# Shaping a minibinder for 2-aminomuconate deaminase

Target, 2-aminomuconate deaminase from Pseudomonas: MKNDPIQRCFSAAKWEKAGGYCRALRAGNIIVTSGTVAFDEDGNPYAPNDVYLQTRRCLEIIEAALQQLGTDRTRIIATRMYTTNVNWWPEIAKAHKAFFDGCEPTTMLLGVCALIGPEYLVEIEAQAQAATP

Starting binder, 76 residues: GFLEEKRRALREFRRVIAETRDKKLRRLMRLIARDFERAIRDAAAKPEPSEAAVEDLLYIQRYMQKLSRKSRALNQ

A model of the two together, with the target as the first chain:
Amino acid sequence: MKNDPIQRCFSAAKWEKAGGYCRALRAGNIIVTSGTVAFDEDGNPYAPNDVYLQTRRCLEIIEAALQQLGTDRTRIIATRMYTTNVNWWPEIAKAHKAFFDGCEPTTMLLGVCALIGPEYLVEIEAQAQAATP
Amino acid sequence: GFLEEKRRALREFRRVIAETRDKKLRRLMRLIARDFERAIRDAAAKPEPSEAAVEDLLYIQRYMQKLSRKSRALNQ
């Protein structure tokens, strides 16, 4: 039997190959992303010490992956956000609001003790549902 | 108007990028410029930019100004 279509996309982050995972995966109309921290085009930390810009960058990386898989932010139904300091939630929320203005998903924000490196202040995962044909 | 001023700020920032000698900073500035450009396009897609869109553009612009100052300092 031919394999059913599962589409994957990858990014510049070296840890995807090292850890055996992709940036996002589409199975039918459901798309999920890996947890995404704010990295630049070289895979290095983006805007250290600025949680607003990091939140924005996480969402941009996520949307770029969705676009490779045939959709965009308007089809994101949930975001889950993890931060090393929940007191930053007003800045995280402002960036999230600006990104989703007019297409608001469900969301969650949790405090965690650490992310993969000390420069990363926020990590985001998302789930999208592509339009039905 | 507001978006026209942001387009002018983007053009000025791109000139600073071209003059930036530090390779790591220049790559970051290019990424920020693309983010700013996208934010302008998103805001322009509506008859009037939302408050959230205005705040986003102002935030990024302040960061661009910080990077421009850093570029000048490193070019010395």
């Amino acid at each position: 039997m031919k394999n059913d279509p599962i589409q994957r996309c990858f990014s510049a982050a070296k840890w995807e190959k090292a850890g055996g995972y992709c940036r996002a995966l589409r199975a039918g109309n459901i798309i999920v992303t890996s947890g995404t921290v704010a990295f630049d085009e070289d895979g290095n930390p983006y805007a250290p010490n600025d949680v607003y810009l990091q939140t924005r960058r996480c969402l941009e990386i996520i949307e770029a992956a969705l676009q490779q898989l045939g959709t965009d932010r308007t089809r994101i139904i949930a975001t889950r956000m993890y931060t090393t300091n929940v007191n930053w939630w007003p800045e995280i929320a402002k960036a999230h609001k600006a990104f989703f203005d007019g297409c608001e998903p469900t969301t969650m924000l949790l405090g965690v003790c650490a992310l993969i490196g000390p420069e990363y202040l926020v990590e985001i995962e998302a789930q999208a549902q592509a339009a039905t044909p | 108007g507001f978006l026209e001023e942001k387009r002018r700020a983007l053009r000025e920032f791109r000139r600073v990028i071209a003059e930036t000698r530090d390779k790591k900073l220049r790559r970051l500035m290019r990424l920020i410029a693309r983010d700013f450009e996208r934010a302008i396009r998103d805001a322009a897609a509506k008859p009037e930019p939302s408050e959230a869109a205005v705040e986003d553009l102002l935030y990024i612009q302040r960061y661009m100004q910080k990077l421009s100052r850093k570029s000048r300092a490193l070019n010395q």

The target site combines helical residues, including Y52, L53, R56, R57, E60, K97 and A98, with loops bearing Y46 and the acidic D40, E41, D42, D50 and D101. The binder meets it with helices 2 and 3 and the loop between them.

All structures and outcomes here are computed, not measured. Each step makes substitutions in the baseline, the best binder so far.

## Helices 2 and 3 and their connecting loop

Q: True or false: D35K+A39L would boost the binder's affinity for the target.

A: False; predicted affinity falls sharply. In the baseline, binder D35 hydrogen-bonds to target Y46 but lies near the like-charged target E60, while binder A39 grazes target R56. Lysine looks a natural partner for that glutamate, yet the variant has no reliable pose. Either larger side chain may crowd the interface.

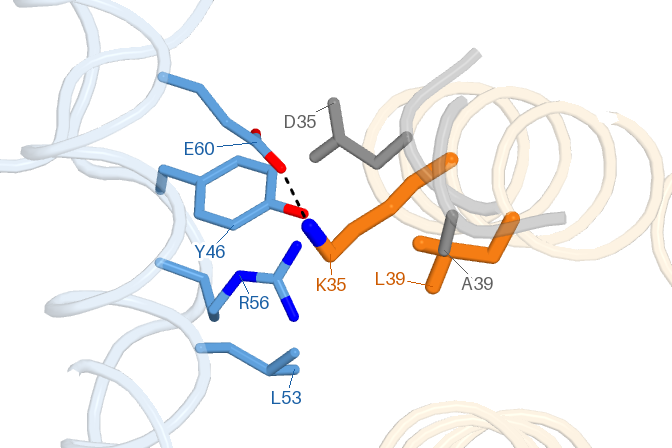
D35K+A39L near target Y46, L53, R56 and E60, with old side chains gray, new ones orange and target residues blue. In every panel, a dashed line is a polar contact in that particular model; some don't hold up in repeat predictions, and the text doesn't count them.

Q: Is S50R+D56M tolerated without loss of affinity?

A: No, much of the predicted affinity is lost. Binder S50 normally hydrogen-bonds to target D101. Binder D56 hydrogen-bonds to target Y52, forms a salt bridge with target R56 and rests against target A98. Methionine cannot reproduce those polar links, a plausible reason why the variant finds no convincing placement, though S50R may contribute.

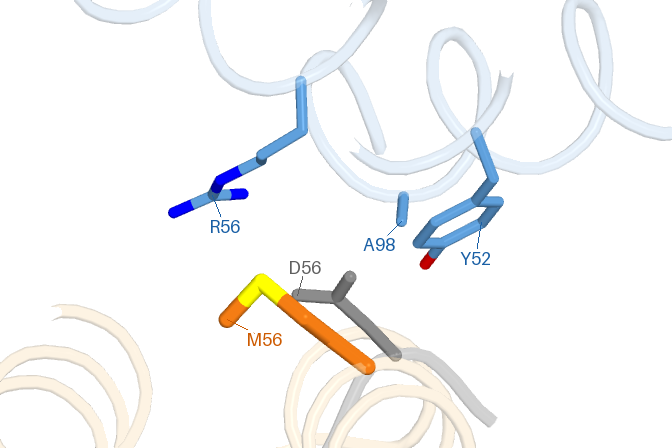
D56M beside target Y52, R56 and A98.

Q: Does the S50L+A52L variant bind less or more avidly than the baseline?

A: Far less avidly, by prediction, and its position is uncertain. Leucine lacks the hydroxyl that binder S50 offers target D101. Binder A52 nestles against target K97 and A98, where a leucine may not fit. This step cannot separate the two effects.

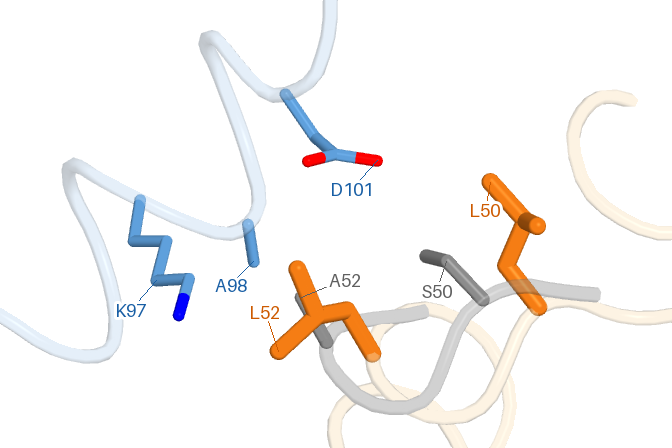
S50L+A52L with target K97, A98 and D101.

Q: Does K46M improve binding, or is it a liability?

A: Neither; it is predicted to be about neutral. Binder K46 forms a salt bridge with target D101, which methionine only brushes, and binder L31 also loses contact with target R57. The salt bridge appears dispensable, but the baseline keeps its lysine.

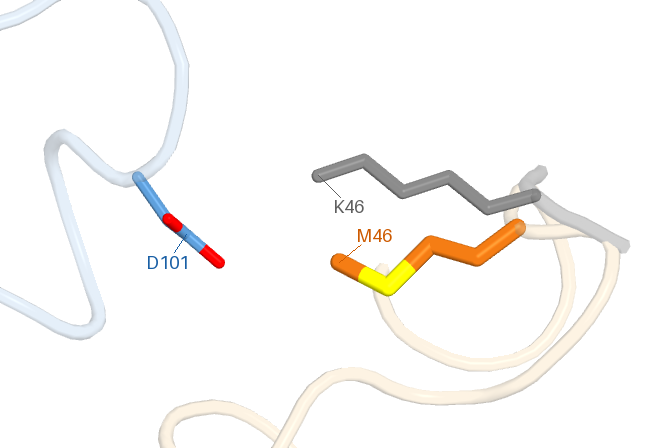
K46M next to target D101.

Q: What is the likely consequence of R27Y+Y59L for target engagement?

A: Much weaker engagement is expected, with no dependable pose. The substitutions remove binder R27, which pairs with target D42, and binder Y59, which hydrogen-bonds to target D50 and lies against target D50, Y52 and L53. Leucine is hydrophobic but offers neither a flat ring nor a hydrogen-bonding group.

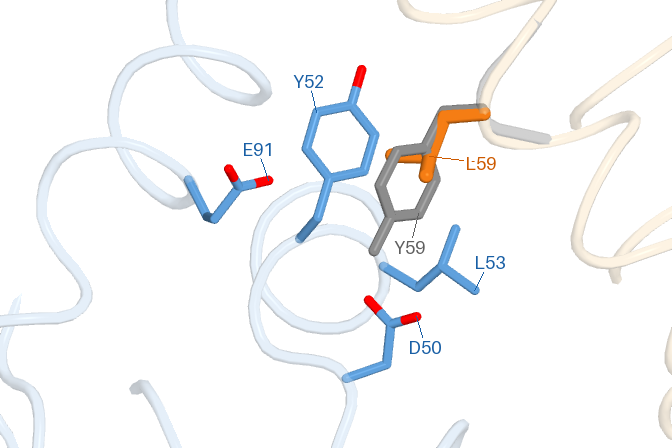
Y59L laid onto the baseline pose, with target D50, Y52, L53 and E91.

Q: True or false: S50K+Y59H would raise affinity.

A: False; predicted affinity stays about level, and the baseline stands. Binder H59 keeps tyrosine's hydrogen bond and packing partners, suggesting that a polar ring suits this spot. Binder K50 takes over the salt bridge to target D101 from binder K46. Elsewhere, binder Y63 gains contact with target A47 and D50, but binder D56 and I60 lose packing, and binder R38 approaches the like-charged target R56.

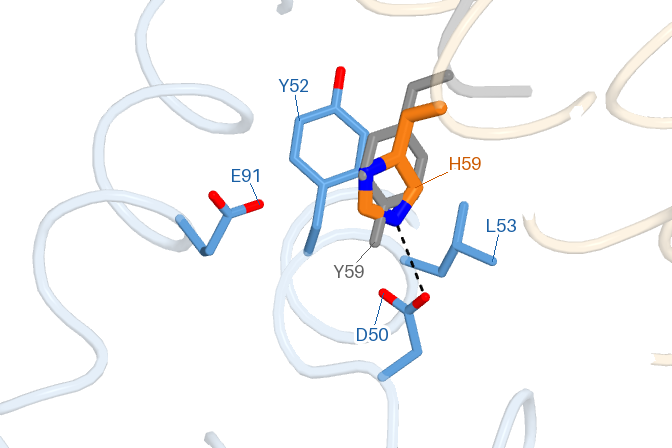
Y59H among target D50, Y52, L53 and E91.

Q: Is R27Y alone tolerated without loss of affinity?

A: Yes, with predicted affinity about unchanged, though it is not carried forward. The salt bridge to target D42 gives way to packing against target D40 and a hydrogen bond to the backbone of target E41. This points to Y59L, alone or in combination, as the trouble in R27Y+Y59L.

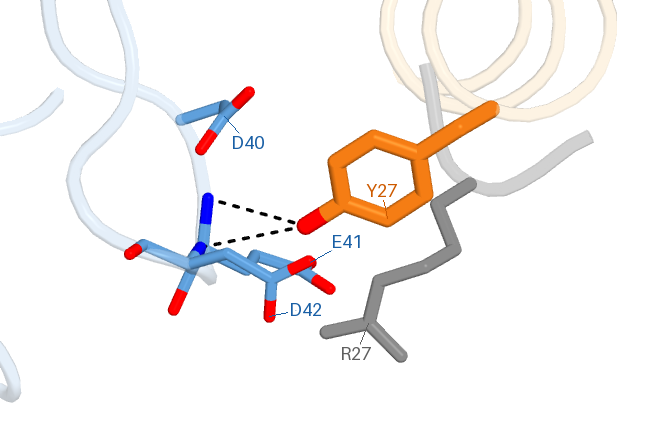
R27Y beside target D40, E41 and D42.

## Helix 1, behind the interface

Q: Does the K6M variant bind less or more avidly than the baseline?

A: More avidly, as modelled, and it becomes the baseline. Neither lysine nor methionine here makes steady contact with the target. Binder L31 gains packing against target E41, while binder D35 loses its hydrogen bond to target Y46. An effect on the binder's own fold is possible, but the contacts do not explain the gain.

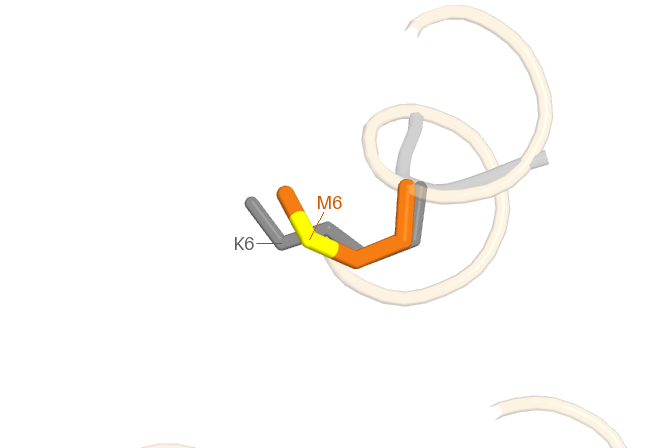
K6M, with no target residue near enough to draw.

## Across the binding face

Q: Does A52H+D56W+Y59F improve binding, or is it a liability?

A: It is a severe predicted liability, leaving no trustworthy pose. Histidine adds bulk where alanine meets target K97 and A98, tryptophan removes the charge that pairs with target R56, and phenylalanine cannot hydrogen-bond to target D50. Any of these could be responsible.

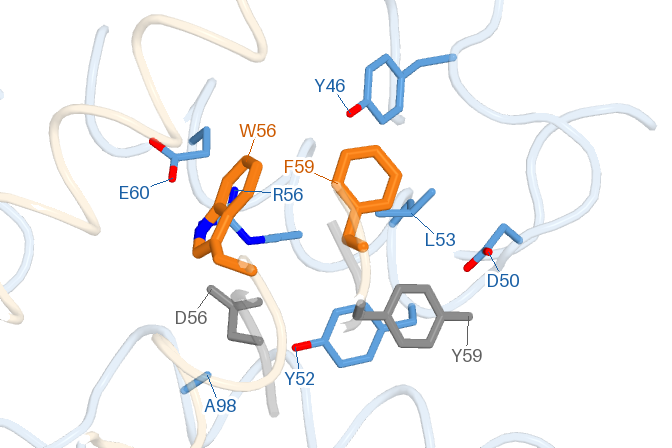
D56W+Y59F laid onto the baseline pose, with target residues including D50, Y52, R56 and A98.

Q: What should I60R do to target engagement?

A: Weaker engagement is predicted. Binder I60 lies against target R56. Arginine reaches target L53 and forms a salt bridge with target E60, but also puts positive charge beside target R56, which loses its packing with binder D56. Binder L28 and L31 lose contacts too. Repulsion and looser packing seem to outweigh the new bridge.

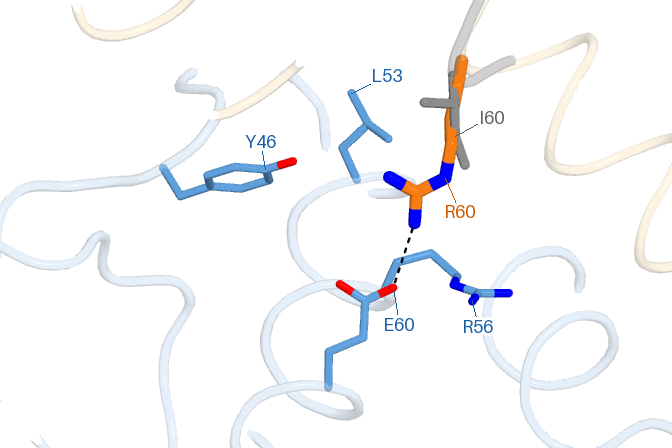
I60R with target Y46, L53, R56 and E60.

Q: True or false: S50E would boost affinity.

A: False; computed affinity goes down. Serine's hydrogen bond to target D101 is replaced by two negative charges close together. No other contact changes, so repulsion is the simplest explanation.

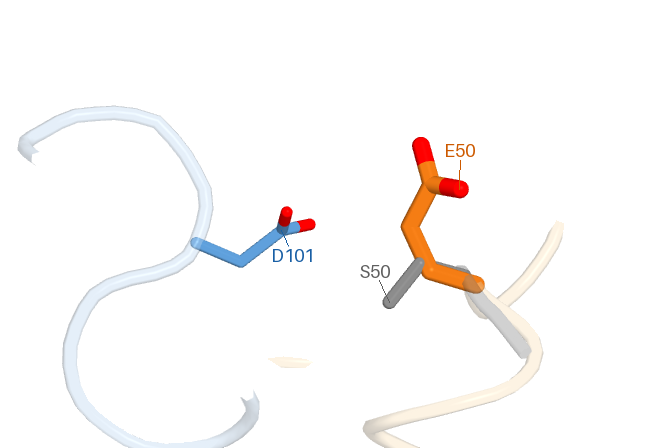
S50E next to target D101.

Q: Is L28Y+L31I tolerated without loss of affinity?

A: No, predicted affinity drops. Binder position 28 trades packing against target Y46 for a hydrogen bond to the backbone of target A47. Binder I31 still touches target D40, E41 and Y46 but misses target R57. Binder D35 gains polar links to target Y46 and R57, apparently too little to make up for the leucines' fit.

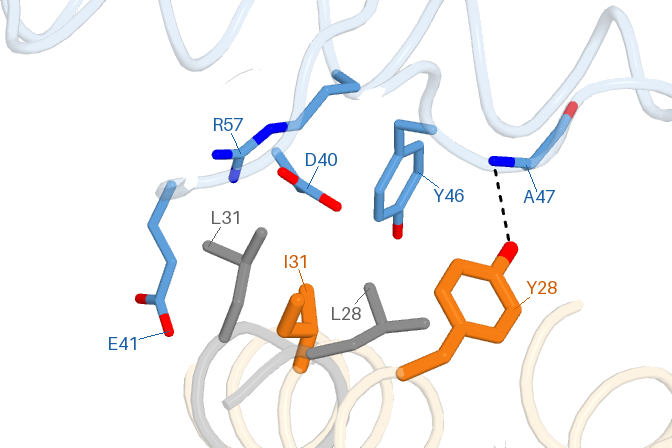
L28Y+L31I with target D40, E41, Y46, A47 and R57.

Q: Does R34Q+Y59R+Y63H bind less or more avidly than the baseline?

A: Much less avidly, by prediction. Binder Q34 loses the salt bridge to target E41. Binder R59 keeps target Y52 but leaves target D50 and L53, pairing with target E91 near the like-charged target K94. Binder H63 still meets target L53. New salt bridges, including two elsewhere, do not seem to offset the losses, though no single substitution can be blamed.

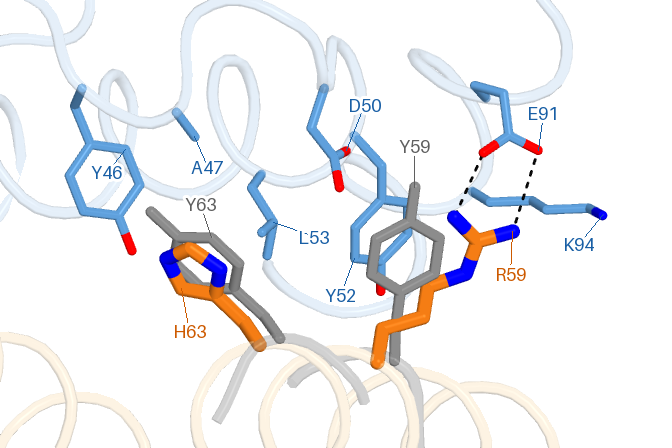
Y59R+Y63H with target residues including D50, Y52, L53, E91 and K94.

Q: Does K24R+S50K+E55R improve binding, or is it a liability?

A: It is a predicted liability, and the binder sits differently. Binder position 24, previously without a steady partner, hydrogen-bonds to the backbone of target T132. Binder position 50 leaves target D101 to pair with target D50, and binder position 55 grazes target Y46 instead of target K94. Since S50K is tolerated alongside Y59H, the arginines or the combined positive charge may drive the shift.

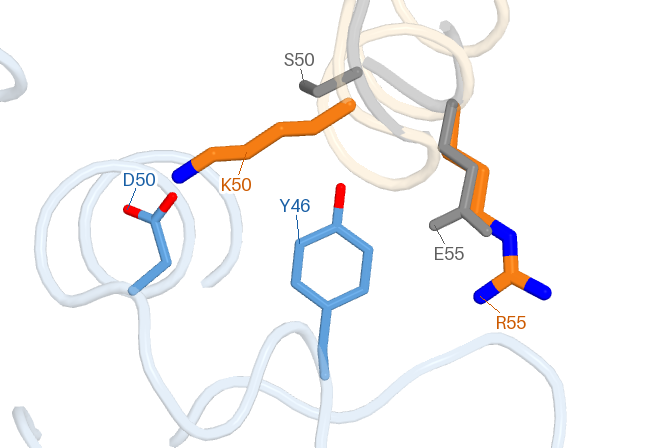
S50K+E55R near target Y46 and D50, with the old binder laid onto the new pose.

## Around target R56 and E60

Q: What is the likely consequence of L28E+D35S+Q65K for target engagement?

A: Stronger engagement is predicted, and all three join K6M in the baseline. Binder S35 hydrogen-bonds to target R56 and E60, replacing an acid that faces an acid. Binder E28 gives up the packing against target Y46, and binder position 65 has no lasting contact before or after. Relief of repulsion is a plausible cause, but D35S is not tested alone.

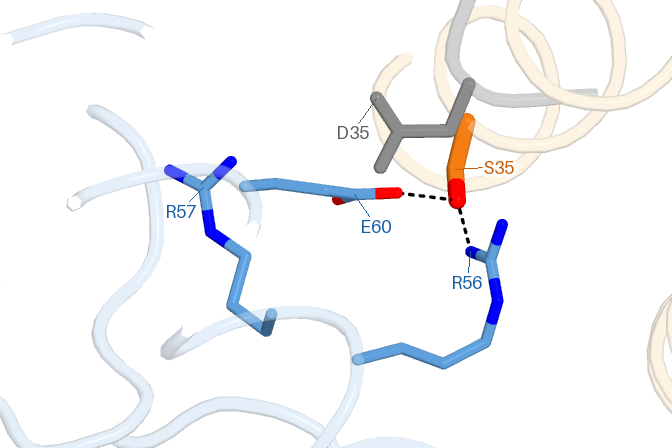
D35S beside target R56, R57 and E60.

Q: True or false: P49I+I60R would raise affinity.

A: False; predicted affinity falls steeply. Binder R60 again pairs with target E60 while approaching the positive target R56, which loses its hydrogen bond with binder S35 and its packing with binder D56. Binder position 49 has no steady target contact either way, though removing proline could loosen the loop.

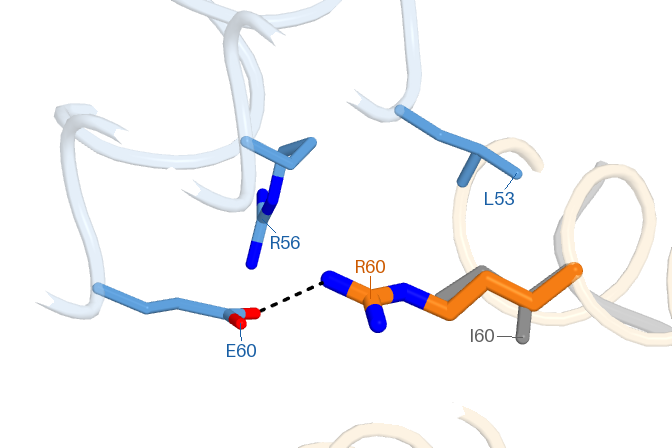
I60R near target L53, R56 and E60.

Q: Is D42I+I60M tolerated without loss of affinity?

A: Yes, and predicted affinity even improves, so both are kept. Binder M60 preserves the packing against target R56 with a flexible, uncharged chain. Binder I42 only skims target R73, giving up a salt bridge, and binder S35 loses its hydrogen bond to target R56. Methionine may fit better, but the contacts do not account for the gain.

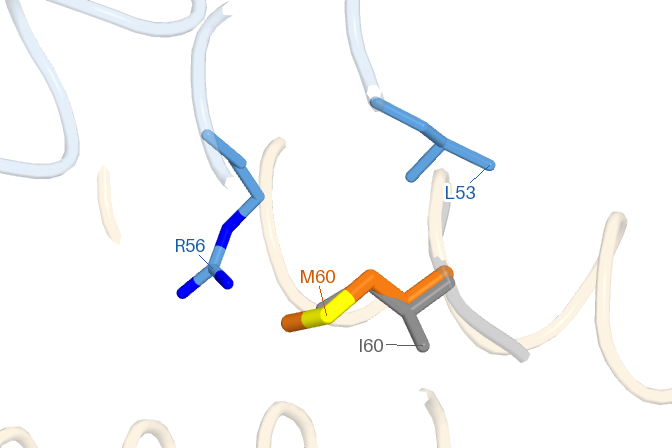
I60M beside target L53 and R56.

## The whole interface

The best design carries K6M+L28E+D35S+D42I+I60M+Q65K. It is predicted to bind far better than the starting binder, with a confidently modelled interface.

Final sequence: GFLEEMRRALREFRRVIAETRDKKLRREMRLIARSFERAIRIAAAKPEPSEAAVEDLLYMQRYMKKLSRKSRALNQ

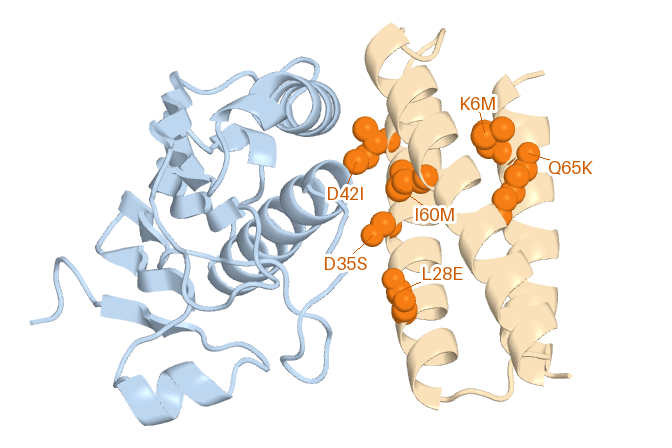
The final complex, with the target pale blue, the binder pale orange and side chains that differ from the start as orange spheres.

On binder helix 3, the predictions favor an acid at 56 for target Y52 and R56, and a hydrogen-bonding ring at 59 for target D50, Y52 and L53. They also favor a small residue at 52 against target K97 and A98, and an uncharged, hydrophobic one at 60 against target R56. Binder Y63 adds a ring against target L53. Most of these preferences are inferred from combined substitutions.

On binder helix 2, the favored design keeps leucine at 31 against target Y46, I32 against target L53 and arginine at 34 facing target E41, with a small, neutral hydrogen-bonding residue at 35 for target E60. In the binder loop, serine or lysine at 50 can partner target D101. The salt bridges from binder 27 and 46 each appear optional, and the best design does without the one from binder 42.

The predictions disfavor like charges at close range, notably glutamate at binder 50 and arginine at binder 60. They also argue against bulk at binder 52, hydrophobic replacements at 56 and loss of the polar ring at 59.